User: The target is DUF2283 domain-containing protein.

Target sequence: MKFEYDKTVDAGYIYVADDIAEGEAVKTIQLNDNIILDFDKNGKLLGIEILDASKVLNKNVLLQSE

Starting antibody Fv, with heavy (HC) and light (LC) chains each numbered sequentially: VH: QVQLVQSGAEVKKPGSSVKVSCKASGGDFSFLIISWVRQAPGQGLEWMGWILARSGRTNYAQKFQGRVIITADESSNTAYMELNSLKSEDTAVYYCAKPADLGGFNILRAHKNPFDIWGQGTMVTVSS VL: DIVLTQTPLSLPVSLGDQASISCRSSQSLLDSDGYNLLHWYLQKPGQSPKLLIYKASKRASGVPDRFSGSGSGTDFTLKISRVEAEDLGVYFCSQTYNYTGITFGAGTKLELK

A model of the two together, with the target as the first chain:
């Protein structure tokens, strides 16, 4: 699994799949205010979006991915 | 499908401010990125900035830094663009626009997508 | 800022002609995912811009296949295989490679001879 953080938008993404092609995520489920799950057409988890990442993730995690 | 509807035309005097609204419908406003783009009469397109509706986080084009304020109100599903210290060269049509949804919502990639939905435009005329 | 240079600025045509519009970027628009972040819009008089081509070569929903985009890095081309009356207007290229400094080309006016 790979984690990517964009400081400009303060958002993170955890890639459960190694690569996510354009259009592959067909279902998005909001778990809470900060956590969103992306699924493919077969119901497999592709990745996890983390909004306002600096408010919900440890600084050490954010610094590692910069 | 998301729709963007803007406030009506405005006539302003130099030195004043204008605040244009952009109401979104047909999608989840909290996941929208709203950009503002202007076009002076007979001229090209000029990006002004964007806002992440959920967080209120903004980025402004360097040319407008210090004069533009972009805000969002989740309770009304409305984004706003305020331009201060107006000059005659600020006479333009002001558009709001959103990036295309190209497969789920990946915030790291969404702001790199092209604008697929545009508001109808708001003419702002600055004259003495 | 990333400068986009469009040529020509005016392109007179007859209906049924093939048209070709160039957009050159001051730096590469190829991102780390392998996408060229260059897009094409058509603006008809009195209307908002309409997305035609995104990521250099992909047609937006509802765009006829007579429109095609090509190019990579710094040099991009929009082609119209047979110009129809509804295709007249101003074509803009735009880059989102720098998403904190989005820019547009100056435009190419496609007009009848």
């Amino acid at each position: 699994m790979k984690f990517e953080y964009d400081k400009t938008v303060d958002a993170g993404y955890i890639y459960v799949a190694d690569d996510i092609a354009e259009g592959e995520a067909v279902k998005t489920i909001q778990l809470n205010d900060n956590i969103i799950l992306d699924f493919d057409k077969n119901g497999k988890l592709l990745g996890i979006e983390i909004l306002d990442a600096s408010k919900v993730l440890n600084k050490n995690v954010l610094l590692q991915s910069e | 499908q998301v729709q963007l509807v803007q406030s009506g035309a405005e006539v302003k005097k130099p030195g004043s401010s204008v605040k244009v609204s952009c109401k979104a419908s047909g999608g989840d406003f909290s996941f929208l990125i709203i950009s503002w783009v202007r076009q002076a009469p007979g001229q090209g397109l000029e990006w002004m900035g964007w806002i992440l509706a959920r967080s209120g986080r903004t980025n402004y084009a360097q040319k407008f830094q210090g004069r533009v304020i972009i805000t969002a109100d989740e309770s009304s599903n409305t984004a706003y663009m305020e331009l201060n210290s107006l000059k005659s060269e600020d006479t333009a049509v002001y558009y709001c626009a959103k990036p295309a949804d190209l497969g789920g919502f990946n915030i790291l990639r969404a702001h790199k997508n092209p604008f697929d939905i545009w508001g109808q435009g708001t003419m702002v005329t600055v004259s003495s | 800022d990333i400068v986009l240079t469009q040529t020509p600025l005016s392109l007179p045509v007859s209906l049924g002609d093939q048209a070709s519009i160039s957009c050159r970027s001051s730096q590469s628009l190829l991102d780390s995912d392998g996408y060229n972040l260059l897009h094409w819009y058509l603006q008809k008089p009195g209307q908002s811009p309409k997305l035609l081509i995104y990521k250099a070569s992909k047609r937006a929903s509802g765009v006829p296949d007579r429109f095609s985009g090509s190019g990579s890095g710094t040099d991009f081309t929009l082609k119209i295989s047979r110009v129809e009356a509804e295709d007249l207007g101003v074509y803009f290229c735009s880059q989102t490679y720098n998403y904190t400094g989005i820019t547009f080309g100056a435009g190419t006016k496609l007009e009848l001879k």

Expert: Nothing here is measured; all structures and effects on binding are model predictions.

User: Does HC S30K weaken the interaction with the target?

Expert: No, the predicted interaction tightens, and this design becomes the reference. In CDR-H1, S30 makes no lasting contact, while the longer lysine grazes target Q30 and D33. HC R54 also moves its salt bridge from target D33 to D52, so the benefit may be partly indirect.

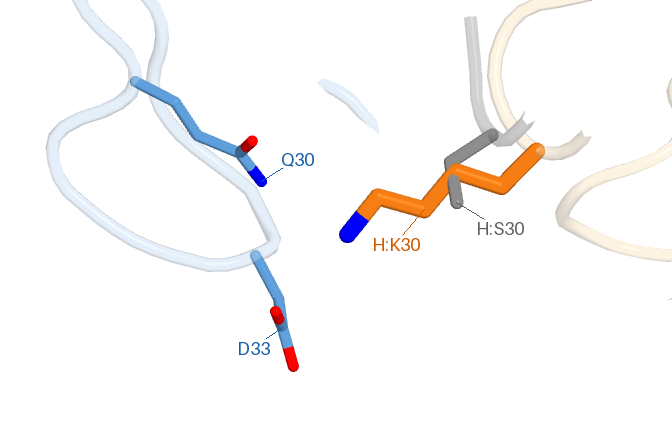
HC S30K near target Q30 and D33, with the old side chain gray, the new one orange and target residues blue. These views use one predicted model apiece and draw its polar contacts as dashes; only those that persist from model to model count as bonds in the text.

User: If the binder carried HC R57D, would binding get stronger?

Expert: No, predicted binding stays about the same, so the reference stands. This CDR-H2 arginine rests on target V9, and aspartate loses that contact. Meanwhile HC I107 picks up V9 and LC Y54 hydrogen-bonds to target E22, which may compensate.

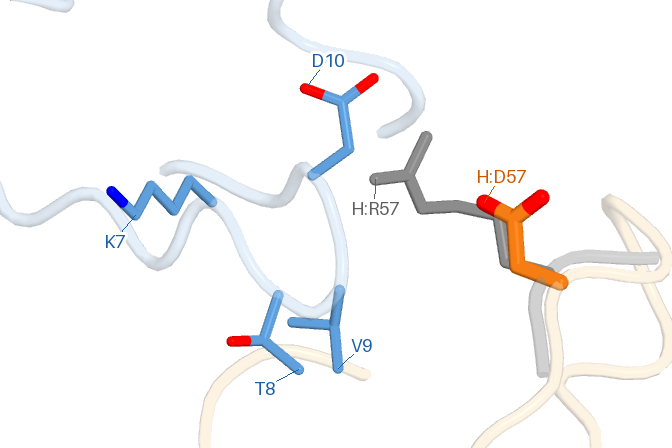
HC R57D with target K7, T8, V9 and D10.

User: Does the HC R109S variant hold onto the target as well as before?

Expert: No, it is predicted to hold on less well, and the swap is dropped. In CDR-H3, R109 forms a salt bridge with target E4. Serine is short and uncharged and makes no stable contact, which probably explains the loss.

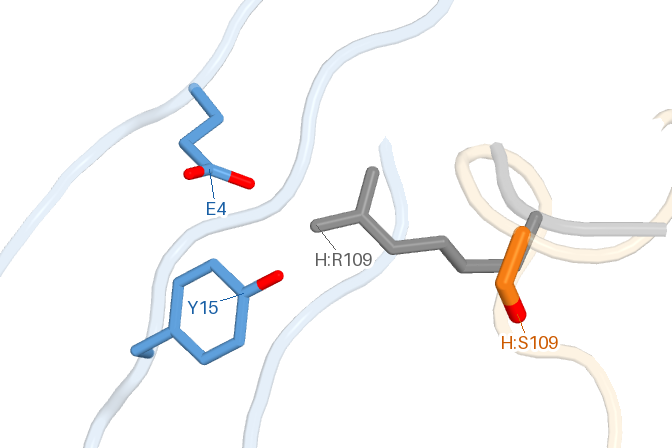
HC R109S with target E4 and Y15.

User: Does HC R57K cost us anything in binding?

Expert: Yes, predicted binding falls, so R57 stays. Lysine keeps the charge and the contact with target V9, but HC F31, W50 and L52 lose their packing on target L51, T8 and V9, respectively. The cost may come from that wider loosening.

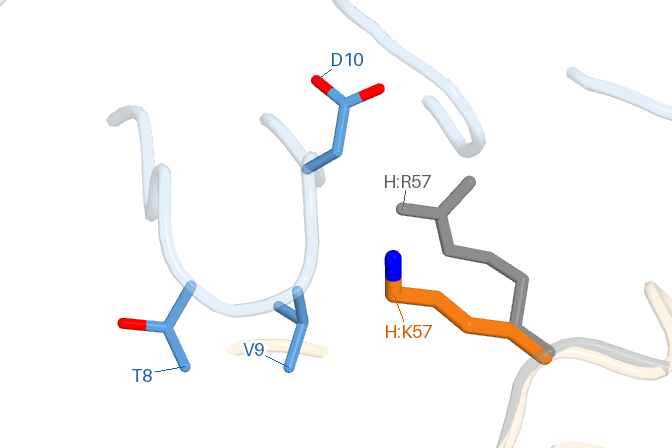
HC R57K with target T8, V9 and D10, the old binder overlaid on the new pose.

User: Is LC Y99L bad news for binding?

Expert: Yes, the prediction is worse, and the tyrosine is kept. From CDR-L3, Y99 hydrogen-bonds to target D6 and lies against T8. Leucine has no hydroxyl for that bond, a plausible cause, though this variant's pose is too uncertain to read contacts from.

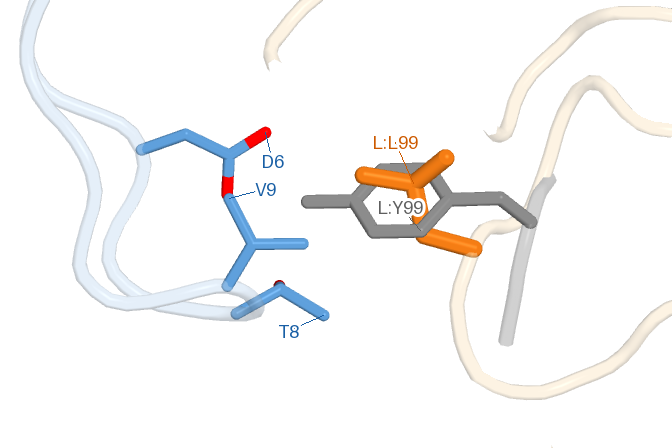
LC Y99L with target D6, T8 and V9.

User: Does HC R54I favor or disfavor binding?

Expert: It favors predicted binding and gives a new reference. This CDR-H2 arginine bonds to the backbone of target D33, pairs with D52 and touches L51. Isoleucine gives up the polar links and nestles against target I36 and L51, suggesting that this patch prefers a hydrophobic partner. Other contacts shift too: HC K30 hydrogen-bonds to target Q30 and HC F105 meets I36, while HC F31 and I107 leave L51.

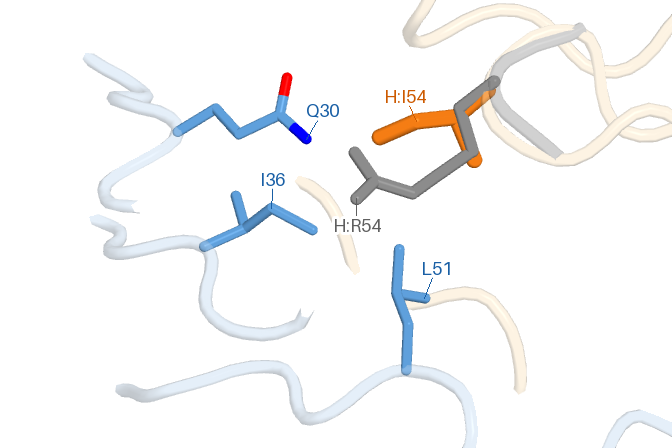
HC R54I with target Q30, I36 and L51, the old binder overlaid on the new pose.

User: Does HC H111L weaken the interaction?

Expert: No, the modelled interaction tightens, and the swap joins the reference. At this CDR-H3 position, both histidine and leucine only brush target V9, so the contacts don't explain the gain.

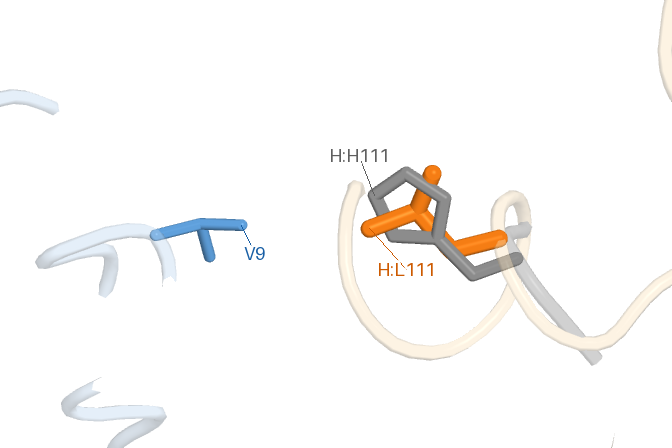
HC H111L with target V9.

User: With HC L102V, would binding get stronger?

Expert: No, it is expected to stay about the same, and L102 remains. This CDR-H3 leucine leans on target E22 and makes a backbone hydrogen bond with G23. The shorter valine hardly reaches E22 and loses that bond, and HC R109 loses its salt bridge to target D19. Why these losses cost so little is unclear.

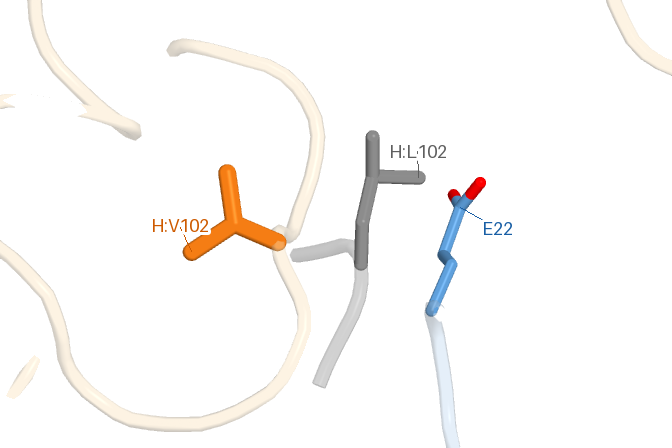
HC L102V with target E22.

User: Does the HC I107L variant hold on as well as before?

Expert: Yes, just as well in the prediction, leaving the reference unchanged. Both CDR-H3 residues sit against target V9 and E49 and hydrogen-bond to E49 through the backbone. They are equally large and hydrophobic, and their branching seems unimportant here.

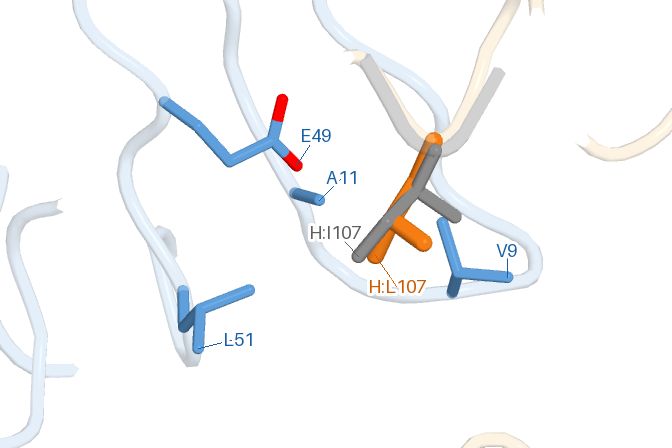
HC I107L with target V9, A11, E49 and L51.

User: Does HC L108R cost us any binding?

Expert: No, it gains predicted binding and becomes the reference. This CDR-H3 leucine lies against acidic target D6. Arginine keeps that contact and adds a salt bridge to target E4. The better charge match probably outweighs the loss of HC I107's backbone bond to target E49.

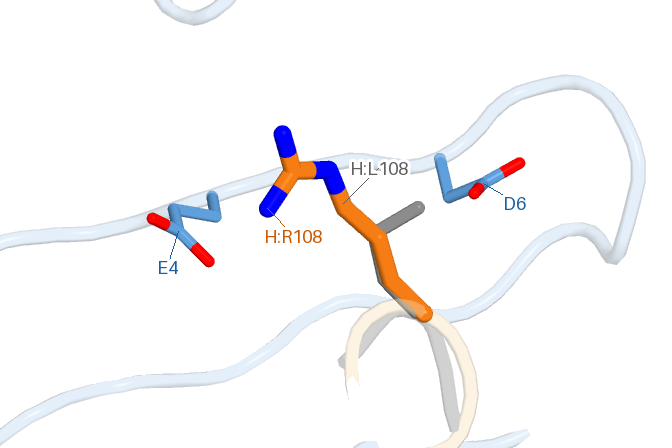
HC L108R with target E4 and D6.

User: Is HC L111F bad news for binding?

Expert: Yes, it is predicted to be bad news, so L111 stays. Phenylalanine presses more closely on target V9 than leucine does, and HC I107 regains its backbone bond. However, HC R108 leaves target D6, HC R109 loses its bridge to E4, and HC F31 leaves Q30. The larger ring may disturb how the loop sits.

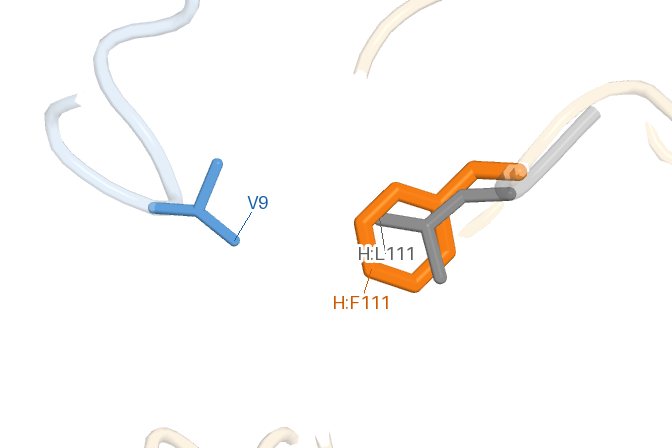
HC L111F with target V9.

User: On the current reference, does HC R57K favor or disfavor binding?

Expert: It does neither in the model, and R57 is retained. Lysine still rests on target V9 but lacks arginine's hydrogen bond to the V9 backbone. The packing losses seen earlier don't recur, so this swap's effect appears to depend on the surrounding design.

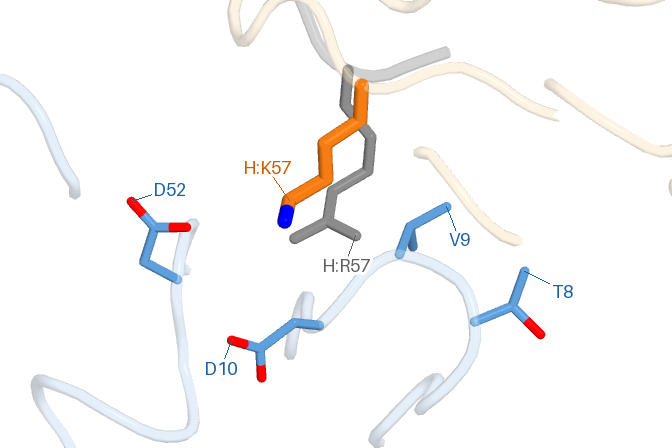
HC R57K with target T8, V9, D10 and D52.

User: Does HC N106K weaken the interaction?

Expert: Yes, it weakens the predicted interaction and is not carried forward. In CDR-H3, N106 lies against target Y13 and hydrogen-bonds to Y15. Lysine does both and also pairs with target E4, but HC R109 loses its E4 bridge and its packing on Y15. With HC R108 and R109 nearby, another positive residue may merely compete for the same partners.

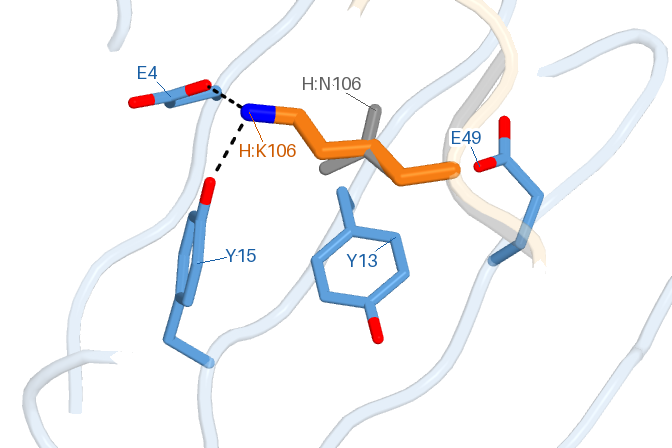
HC N106K with target E4, Y13, Y15 and E49.

User: If the binder carried LC T100V, would binding get stronger?

Expert: No, computed binding stays about the same, as does the reference. Threonine and valine are similar in shape, and either only skims target T8 from CDR-L3, so the hydroxyl seems to matter little.

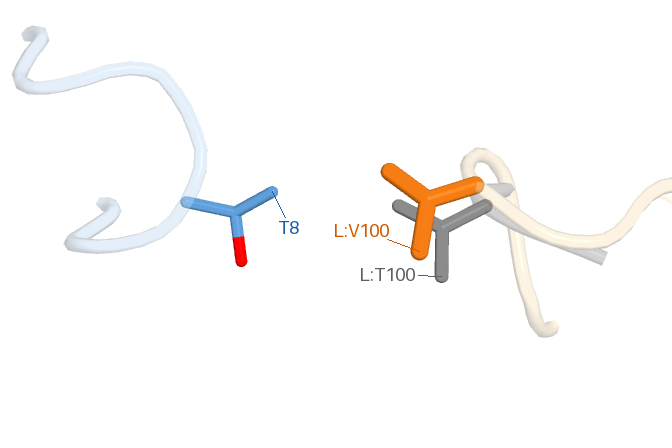
LC T100V with target T8.

User: Does the HC L52I+G103Y+P114G variant hold on as well as before?

Expert: Yes, and even better by prediction, making it the reference. In CDR-H2, I52 reaches target V9, where leucine had no lasting contact. In CDR-H3, G103 only grazes target G23 and A25, whereas tyrosine spreads across I20, A21 and E22 and hydrogen-bonds to E22. Neither proline nor glycine at HC 114 holds a target contact. HC R57 also gains a salt bridge to target D52, while HC R109 loses its E4 bridge and Y15 packing but no longer sits near positive target K2. Since the swaps come together, none can be credited alone.

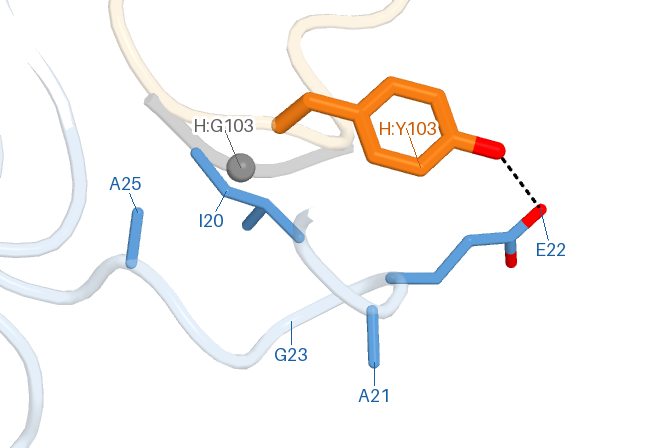
HC G103Y with target I20, A21, E22, G23 and A25.

User: Which design is best overall?

Expert: That one, carrying HC S30K+L52I+R54I+G103Y+L108R+H111L+P114G. It is predicted to bind far better than the start, with a confidently modelled interface.

Its sequence: VH: QVQLVQSGAEVKKPGSSVKVSCKASGGDFKFLIISWVRQAPGQGLEWMGWIIAISGRTNYAQKFQGRVIITADESSNTAYMELNSLKSEDTAVYYCAKPADLYGFNIRRALKNGFDIWGQGTMVTVSS VL: DIVLTQTPLSLPVSLGDQASISCRSSQSLLDSDGYNLLHWYLQKPGQSPKLLIYKASKRASGVPDRFSGSGSGTDFTLKISRVEAEDLGVYFCSQTYNYTGITFGAGTKLELK

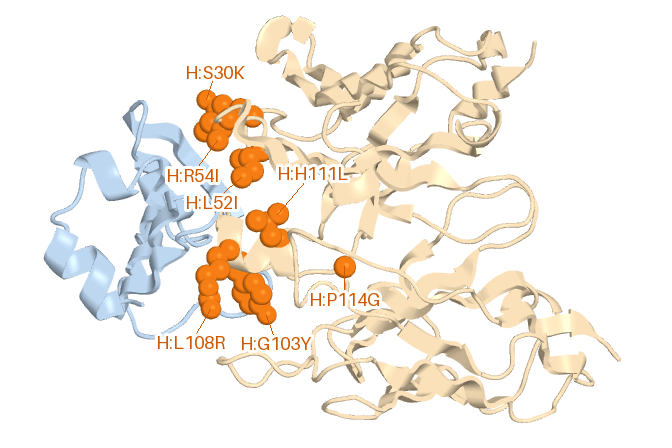
The whole final complex, with the target pale blue, the binder pale orange and side chains that differ from the start as orange spheres.

User: What does this target want from a binder?

Expert: The predictions favor hydrophobic side chains on its nonpolar patches. HC I54, F31 and F105 gather around target I36, with I54 also covering L51. HC W50, I52 and I107 surround target V9, and leucine serves equally at 107.

The acidic strand favors arginine at HC 108, pairing with target E4, and tyrosine at LC 99, bonding to target D6. Arginine is also preferred at HC 109, where it ends up engaging target Y15 and D19, beside HC N106 on target Y13 and Y15. At the edges, lysine at HC 30 bonds to target Q30, and tyrosine at HC 103 covers the target's I20 to E22 loop, though its separate benefit is untested.

The predictions argue against serine at HC 109, leucine at LC 99, an extra positive charge at HC 106, and phenylalanine at HC 111, where leucine does best. Lysine at HC 57 brings no gain and can cost predicted binding. Above all, they favor new contacts that add to the interface without displacing their neighbors.